Designing a nanobody against a halobacterial winged helix-turn-helix protein

The starting design is a 126-residue nanobody that rests all three binding loops, CDR1 to CDR3, on a largely acidic surface of its target, a winged helix-turn-helix DNA-binding protein from Halobacteria.

Target sequence, possibly one domain of the protein: MRPRVEWMNQTDDRILELLAESDLILTPAVIGKNLEYTRNWVSRRIGKLEDASLVEPVDSGYYRITDRGREYLSGEIDADELE

Starting nanobody: EVQLVESGGGVVQPGGSLRLSCAASGFKLHLYSMYWYRQAAGIERELIASIHLLGGPSYVDSVKGRFTISRDNSENTMYLQMNSLRAEDTGLYYCARYLRGEVVLLLLRLPLFGYWGQGTLVTVSS

In silico complex, binder last:
């Protein structure tokens, strides 16, 4: 079960799920188009996810989910490791 | 570097059982969607089973109830338990880590971008 993390919201889960399911590098614009969020909102959430090492940049503007992000999705990580 | 190595293939009589292994290195196997394919001589590779990070296993109709996919996180290995084997199950069996299953189906059951093993041969003969 995924931990309850105070700073995270539904957008974060949806971004991580899209990246994990696709196993692709994606831009905030492509993520936003597919999830029906604005590019700017996705960019802000990706910044938070990157700070927590749940996603990583591949090149400028391109992101992928990390193993830590996959561990969050699978419930292998405790909430206090992310707070 | 990502590597996949299949093993456990062999010769078996109809109605027999085999357990295939897919040993992974370079990544944590259980964190990724993983797939089993088979290829009979002269035929394109066929997706037969999958296991996903965010979902349970999935099987094509021809193997449902006979094959079971599983994994062992401590061994970084995925398995395919094959029971009630039939002559039509004969072929080269591959494991794969690849992009979305929908893209694979669109490309006639071949992953567009991904990692494959070399395959392990299963022969079901009377």
């Amino acid at each position: 079960m995924r931990p309850r993390v105070e700073w995270m919201n539904q957008t974060d889960d949806r971004i991580l799920e899209l990246l994990a399911e696709s196993d692709l590098i994606l831009t905030p614009a492509v993520i936003g188009k597919n999830l029906e969020y604005t590019r700017n909102w996705v960019s802000r959430r990706i910044g938070k996810l990157e700070d927590a090492s749940l996603v990583e940049p591949v090149d400028s503007g391109y992101y992928r989910i990390t193993d830590r992000g996959r561990e969050y999705l699978s419930g292998e990580i405790d909430a206090d490791e992310l707070e | 570097e990502v590597q996949l190595v299949e093993s456990g293939g062999g010769v078996v009589q109809p109605g027999g059982s085999l357990r295939l292994s897919c040993a992974a290195s370079g990544f944590k196997l259980h964190l990724y969607s993983m797939y089993w394919y088979r290829q009979a001589a002269g035929i394109e590779r066929e997706l037969i089973a999958s296991i996903h990070l965010l979902g349970g296993p999935s099987y094509v109709d021809s193997v449902k109830g006979r094959f079971t996919i599983s994994r062992d996180n401590s061994e970084n290995t995925m398995y395919l338990q094959m029971n009630s084997l039939r002559a039509e199950d004969t072929g080269l069996y591959y494991c794969a880590r690849y992009l979305r299953g929908e893209v694979v189906l669109l490309l006639l059951r071949l992953p567009l971008f991904g990692y494959w093993g070399q395959g392990t041969l299963v022969t079901v003969s009377s």

However plausible, the structures and binding effects described here are predictions, not measurements. Numbering is sequential along each chain and follows no antibody scheme. Residues belong to the nanobody unless marked as the target's.

In CDR1, K28 forms a salt bridge with target E71, H30 hydrogen-bonds to target E76, Y32 hydrogen-bonds to target D67, and L31 lies against target D67, R70 and E71. In CDR2, L53 meets target R70, while L54 covers target E17 and L73. In CDR3, R97 pairs with target D23, and L99 rests on target D23 and L24. Each design is compared with the parent sequence, the best so far.

1. Problem: What does L54F/R97K/Y98H do to the starting design? Solution: It ranks about the same and is not kept. The larger F54 retains the leucine's contacts and reaches target E21, which also gains a salt bridge from R100. Meanwhile, K97 loses the arginine's salt bridge to target D23, and position 98 stays out of steady contact. The gains and losses may cancel.

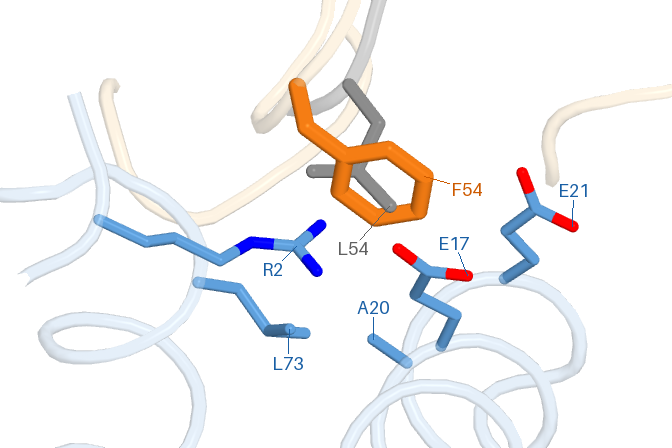
L54F beside target R2, E17, A20, E21 and L73, with the old side chain gray, the new one orange and target residues blue. Each close-up shows one of several predicted models, with close polar atoms joined by dashes; some don't hold up in repeat predictions, and the text doesn't count them.

2. Problem: How does L53G/L54I in CDR2 fare? Solution: Predicted binding is far weaker. The parent's leucines cover target R70, E17 and L73, but the variant cannot be placed reliably. Glycine removes a side chain and isoleucine branches closer to the backbone, so a loss of nonpolar fit is plausible.

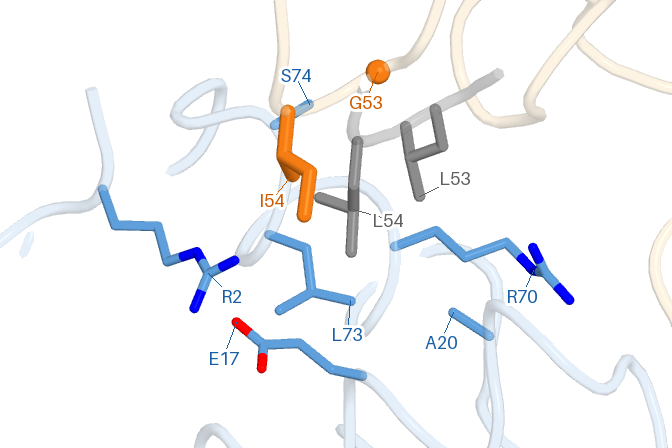
L53G/L54I with target R2, E17, A20, R70, L73 and S74.

3. Problem: What follows from H30N/L31R/L99S? Solution: This is a much poorer predicted binder, with no dependable pose. All three original residues touch the target. One suspect is L31R, which puts a positive charge where leucine lies against target R70, but its effect cannot be separated from the others.

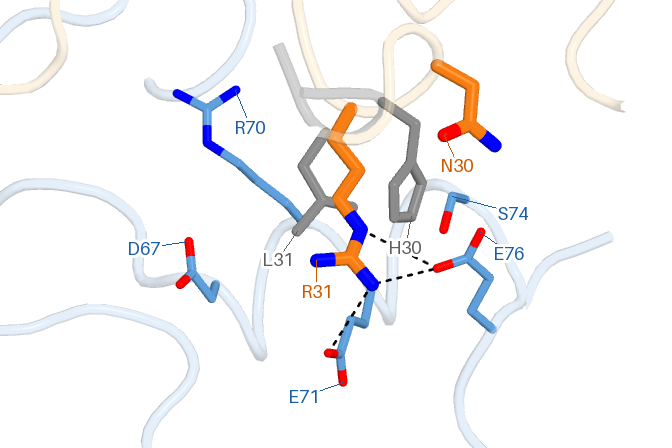
H30N/L31R near target D67, R70, E71, S74 and E76.

4. Problem: Where does S33N/L99Q rank? Solution: It ranks far higher and becomes the parent sequence. S33 has no steady contact, whereas N33 hydrogen-bonds to target D23 and the backbone of target A20 and E21. Q99 gives up the leucine's packing, the pose shifts, and R97 loses its salt bridge. The asparagine's amide reaches farther than serine's hydroxyl and may outweigh these losses, although neither replacement is tested alone.

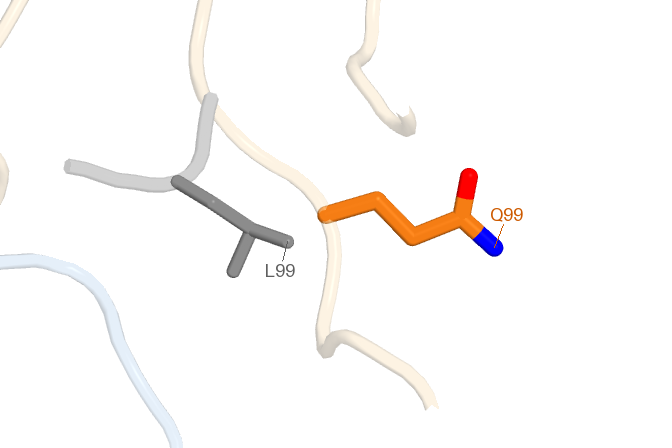
L99Q, with the old binder laid onto the new pose and no target residue near enough to draw.

5. Problem: How does H52S/G56R/R100Q affect this parent? Solution: It is predicted to bind better, and all three replacements carry forward. S52 keeps the histidine's hydrogen bond to target E21, and R56 adds a salt bridge there that glycine cannot make. Q100 still lies against target R64, now without a like charge, and hydrogen-bonds to target R70. The pose shifts, taking L53 from target L73 to target A20 and E21. Better charge matching is a likely explanation.

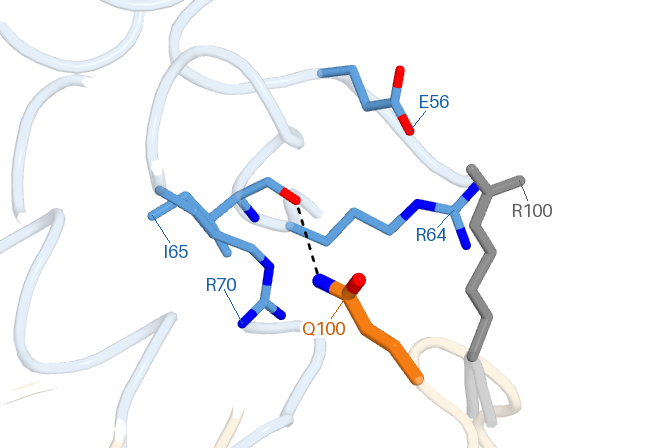
R100Q among target E56, R64, I65 and R70.

6. Problem: What happens with R56Y/R109H? Solution: Predicted binding is weaker. Y56 only grazes target E21, so the salt bridge disappears, and S52 loses its hold on that glutamate too. H109 drops the arginine's hydrogen bond to the backbone of target S22. Either loss could matter.

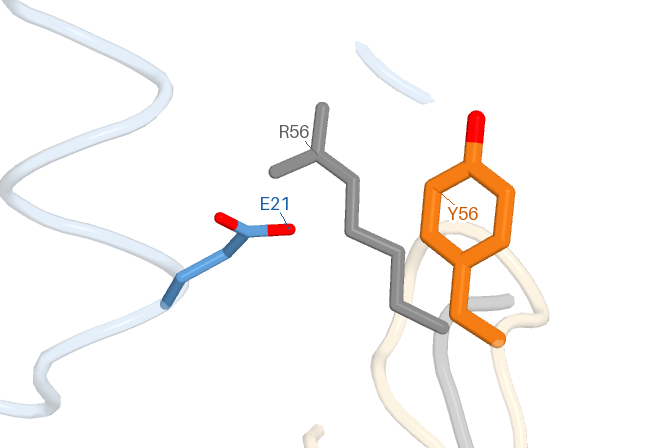
R56Y next to target E21.

7. Problem: How does L31E/Y32W/S52K compare with the parent sequence? Solution: It ranks far lower and has no trustworthy pose, so any cause is conjecture. Glutamate brings negative charge to the leucine's site beside target E71, tryptophan lacks the hydroxyl suited to target D67, and lysine is much longer than the serine fitted against target E21.

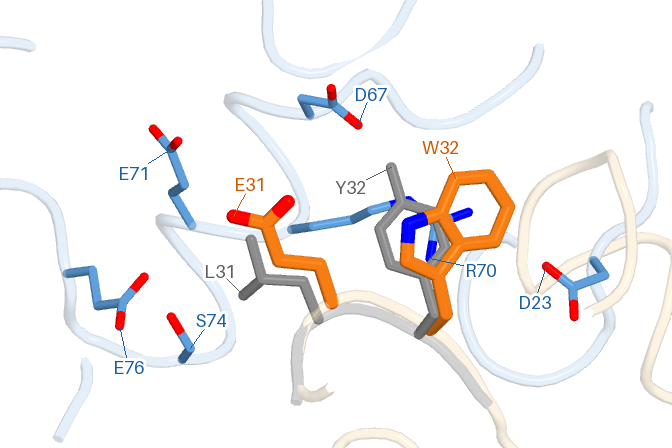
L31E/Y32W laid onto the earlier design's pose, with target D23, D67, R70, E71, S74 and E76.

8. Problem: What is the effect of N33R/Y35N/R109Y? Solution: The design is predicted to bind far worse, and its placement is uncertain. In the parent, Y35 merely brushes target D23 and R109 bonds to the backbone of target S22, while N33 is closely engaged with target A20, E21 and D23. Arginine may be too large for the asparagine's niche.

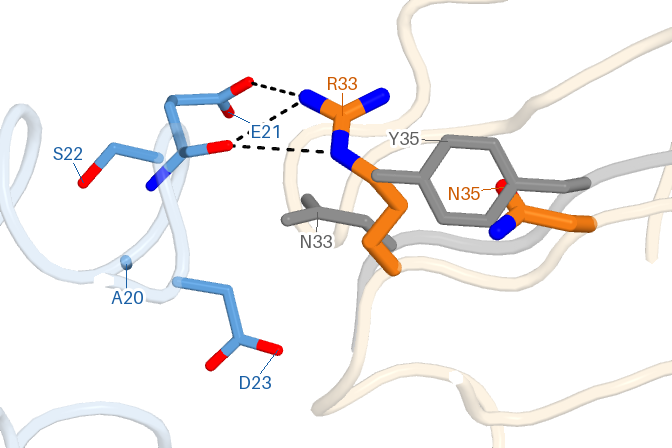
N33R/Y35N beside target A20, E21, S22 and D23.

9. Problem: How does R56I/L106F turn out? Solution: It is a poorer predicted binder. I56 cannot form a salt bridge with target E21, S52 again loses its hydrogen bond, and F106 leaves the leucine's place on target L24. The resemblance to design 6 suggests that the charge at position 56 matters.

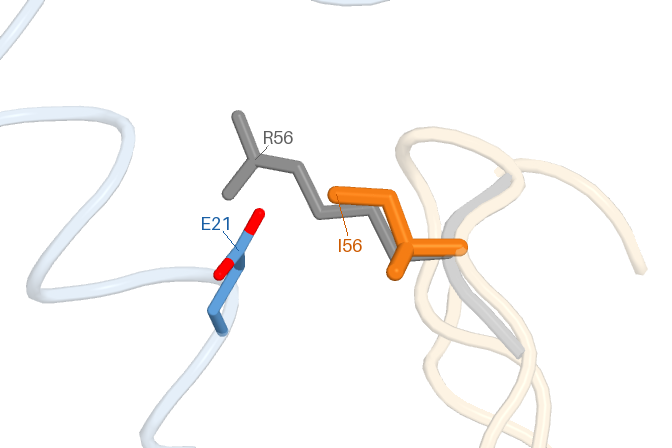
R56I alongside target E21.

10. Problem: What comes of K28N/L31Q/L106M? Solution: Predicted binding is much weaker. N28, replacing a lysine that scarcely reaches target E76, hydrogen-bonds to it, and Q31 bonds to target S74 and E76. However, position 31 no longer packs against target E71, and M106 leaves target L24. The contacts do not readily explain so large a drop; perhaps hydrogen bonds that compete with water are a poor exchange for leucine's nonpolar surface.

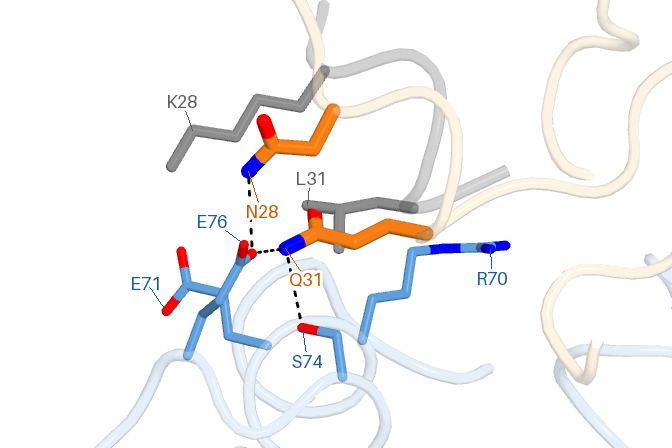
K28N/L31Q with target R70, E71, S74 and E76.

11. Problem: Where does L53M/L106R stand? Solution: It ranks lower. M53 trades contact with target E21 for target L73, and the charged R106 abandons the nonpolar target L24. Elsewhere, V103 settles on target L24 and G101 gains a backbone bond to target D23. These mixed changes single out no cause.

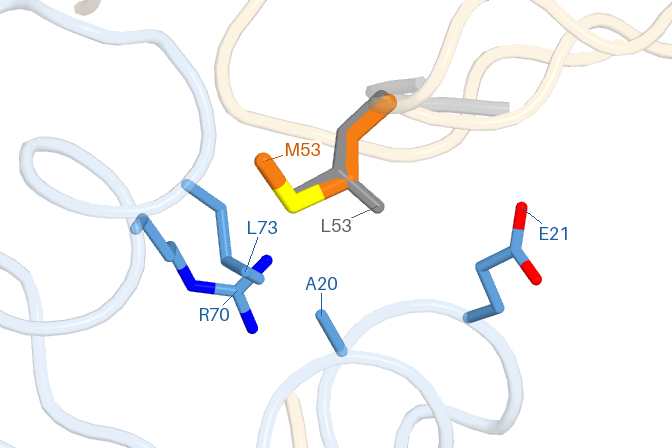
L53M amid target A20, E21, R70 and L73.

12. Problem: What does L106P/L107D/R109I do in CDR3? Solution: Predicted binding is about unchanged, and the parent sequence stays. Position 106 loses target L24, position 109 loses target S22, and position 107 has no steady partner before or after. Those contacts seem dispensable, which points toward the other replacements in designs 6 and 8 through 11.

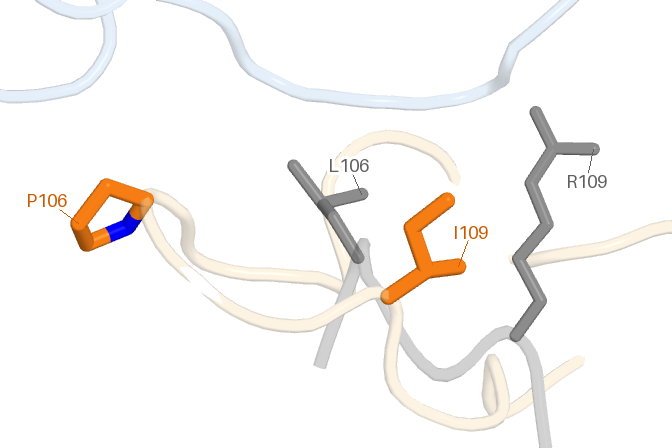
L106P/R109I, with the old binder laid onto the new pose and no target residue within drawing range.

13. Problem: How does Y32F/R56Y/R109N perform? Solution: It is predicted to bind worse. F32 still rests on target R70 but has no hydroxyl for target D67. Y56 again forfeits the salt bridge to target E21, and N109 releases target S22. Since design 6 also falls with Y32 intact, the hydroxyl's own value remains unclear.

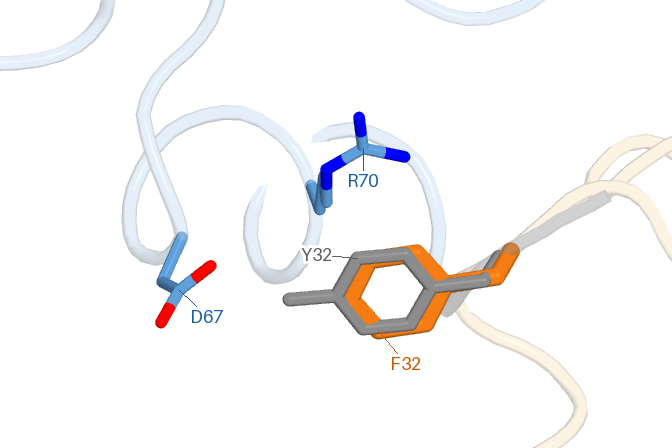
Y32F beside target D67 and R70.

14. Problem: What results from H30S/Q99K/L106P? Solution: It ranks about level with the parent sequence, which is retained. S30 preserves the histidine's hydrogen bond to target E76, position 99 remains out of steady contact, and P106 only skims target L24. V104 gains contact with target Y62 as Q100 loses its bond to target R70. Neither the histidine ring nor L106 appears essential.

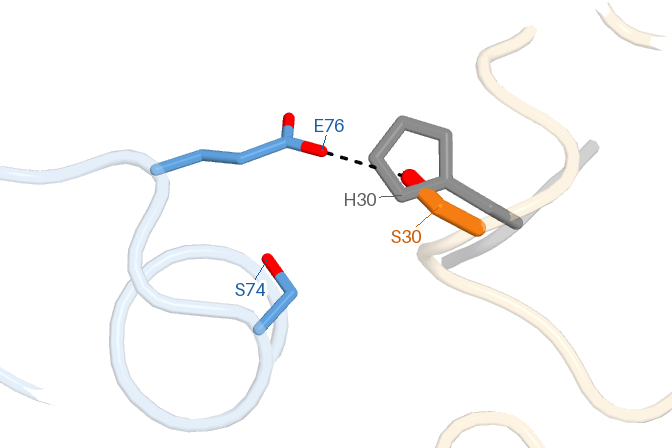
H30S near target S74 and E76.

15. Problem: How does the design respond to N33H/G101F? Solution: It becomes a far poorer predicted binder, without a reliable pose. Histidine may not reproduce the asparagine's hydrogen bonds, consistent with design 8. Alternatively, phenylalanine may crowd the spot where glycine lightly touches target I25 and R64.

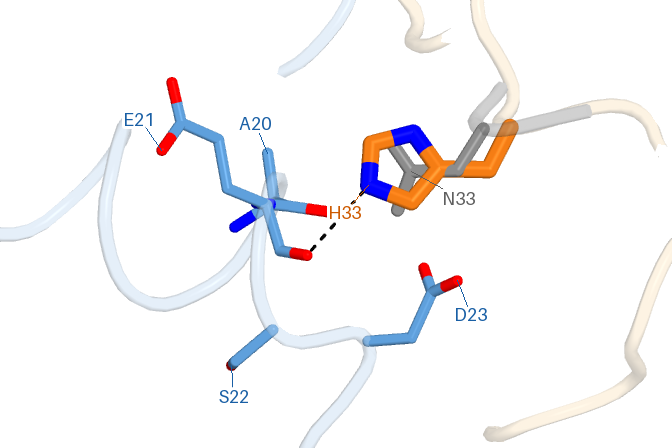
N33H with target A20, E21, S22 and D23.

16. Problem: What happens with P57I/G101V/E102F? Solution: Predicted binding is stronger, making this the new parent sequence. Where glycine hardly touches, V101 forms backbone-to-backbone hydrogen bonds with target D23 and I25. F102 replaces an unengaged glutamate and lies against target I25, V58 and Y62. Q100 gains target D23 but loses its bond to target R70, and position 57 remains without a steady contact. Valine may favor an extended backbone while phenylalanine covers a nonpolar patch, though their contributions are not separated.

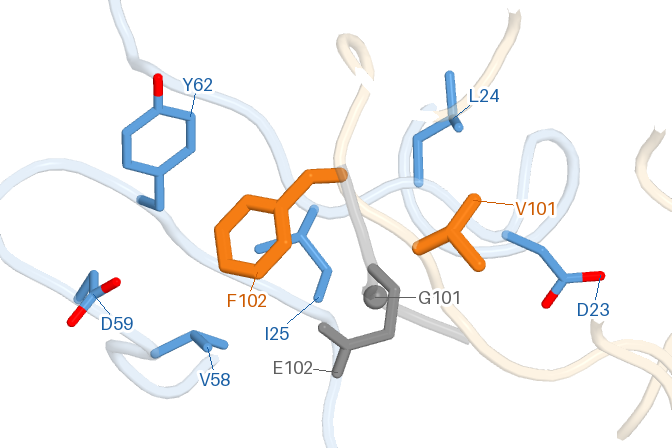
G101V/E102F, with the old binder laid onto the new pose, beside target D23, L24, I25, V58, D59 and Y62.

17. Problem: How does H30P/S52R fare against this parent? Solution: It ranks lower. P30 loses the histidine's contact with target E76. R52 hydrogen-bonds to the backbone of target E21, but R56 loses its salt bridge and L53 leaves target A20 and E21. The long arginine may displace neighbors that serine accommodates, and proline may also strain CDR1.

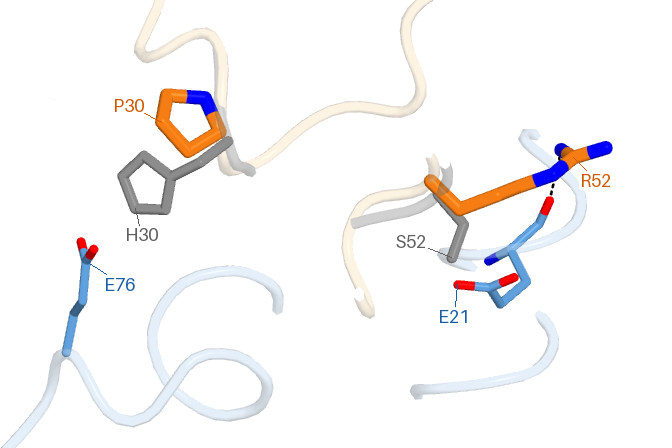
H30P/S52R with target E21 and E76.

18. Problem: What does L54V/F102Y/L106F bring? Solution: This design is predicted to bind worse. The shorter V54 loses the leucine's packing against target E17 and E21. Y102 gains a hydrogen bond to target D59 but lets go of target V58, while F106 maintains contact with target L24. Reduced packing at position 54 or 102 is a reasonable explanation.

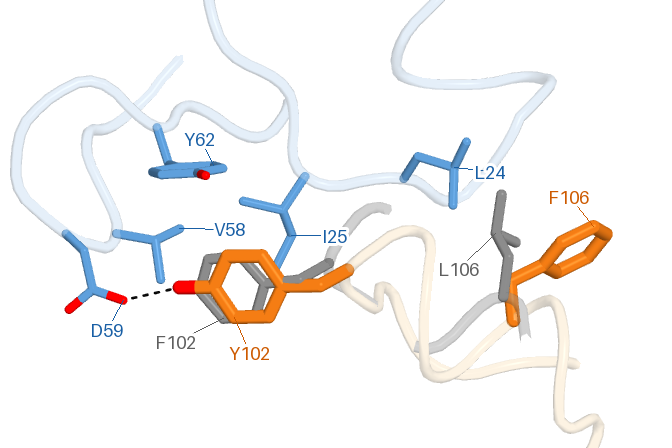
F102Y/L106F among target L24, I25, V58, D59 and Y62.

19. Problem: Where does H30G/L53I rank? Solution: It is a comparable predicted binder and is not adopted. G30 loses the hydrogen bond to target E76, and I53 keeps target A20 and R70 but not target E21. The histidine's bond therefore seems optional, suggesting that its loss alone does not explain design 17.

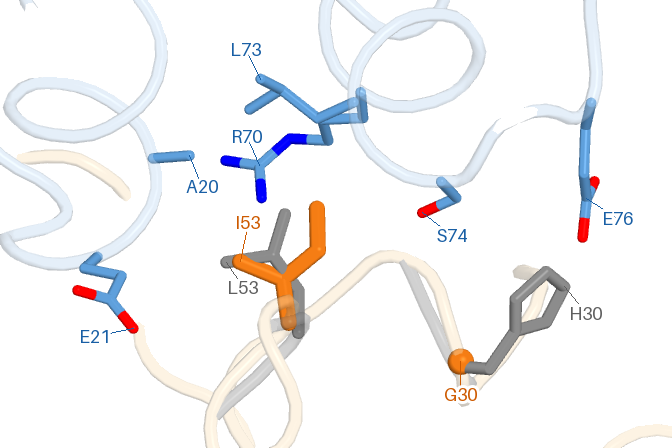
H30G/L53I near target A20, E21, R70, L73, S74 and E76.

The best overall is design 16, which carries S33N/H52S/G56R/P57I/L99Q/R100Q/G101V/E102F. It ranks far higher than the start, and its interface is predicted with confidence.

Final nanobody: EVQLVESGGGVVQPGGSLRLSCAASGFKLHLYNMYWYRQAAGIERELIASISLLGRISYVDSVKGRFTISRDNSENTMYLQMNSLRAEDTGLYYCARYQQVFVVLLLLRLPLFGYWGQGTLVTVSS

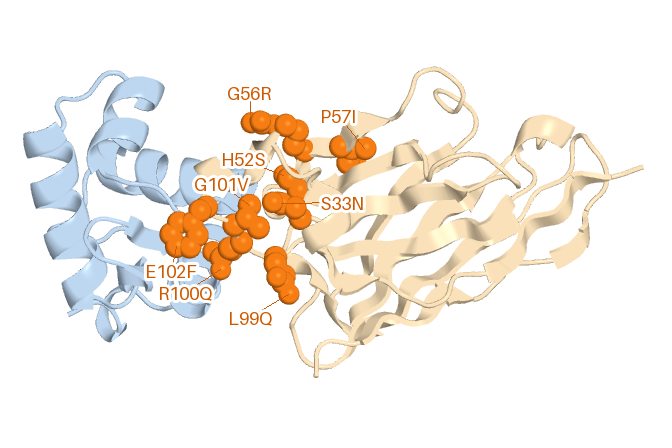
The whole final complex, with the target pale blue, the binder pale orange and side chains that differ from the start as orange spheres.

The predictions favor a binder that meets target A20, E21 and D23 with well-fitted polar groups: asparagine at 33, a small serine at 52 and a positive arginine at 56. Along the target's helices, they favor leucine at 31 and 54, tyrosine at 32, and leucine or isoleucine at 53. In CDR3, they favor neutral Q100 beside target R64, V101 pairing with the target backbone, and F102 on the nonpolar patch of target I25, V58 and Y62. Positions 30, 99, 106, 107 and 109 appear more tolerant.

The predictions disfavor polar or charged residues at 31, bulky ones at 33 or 52, shortened side chains at 53 or 54, and loss of the charge at 56. Because every design combines replacements, each of these preferences is an inference.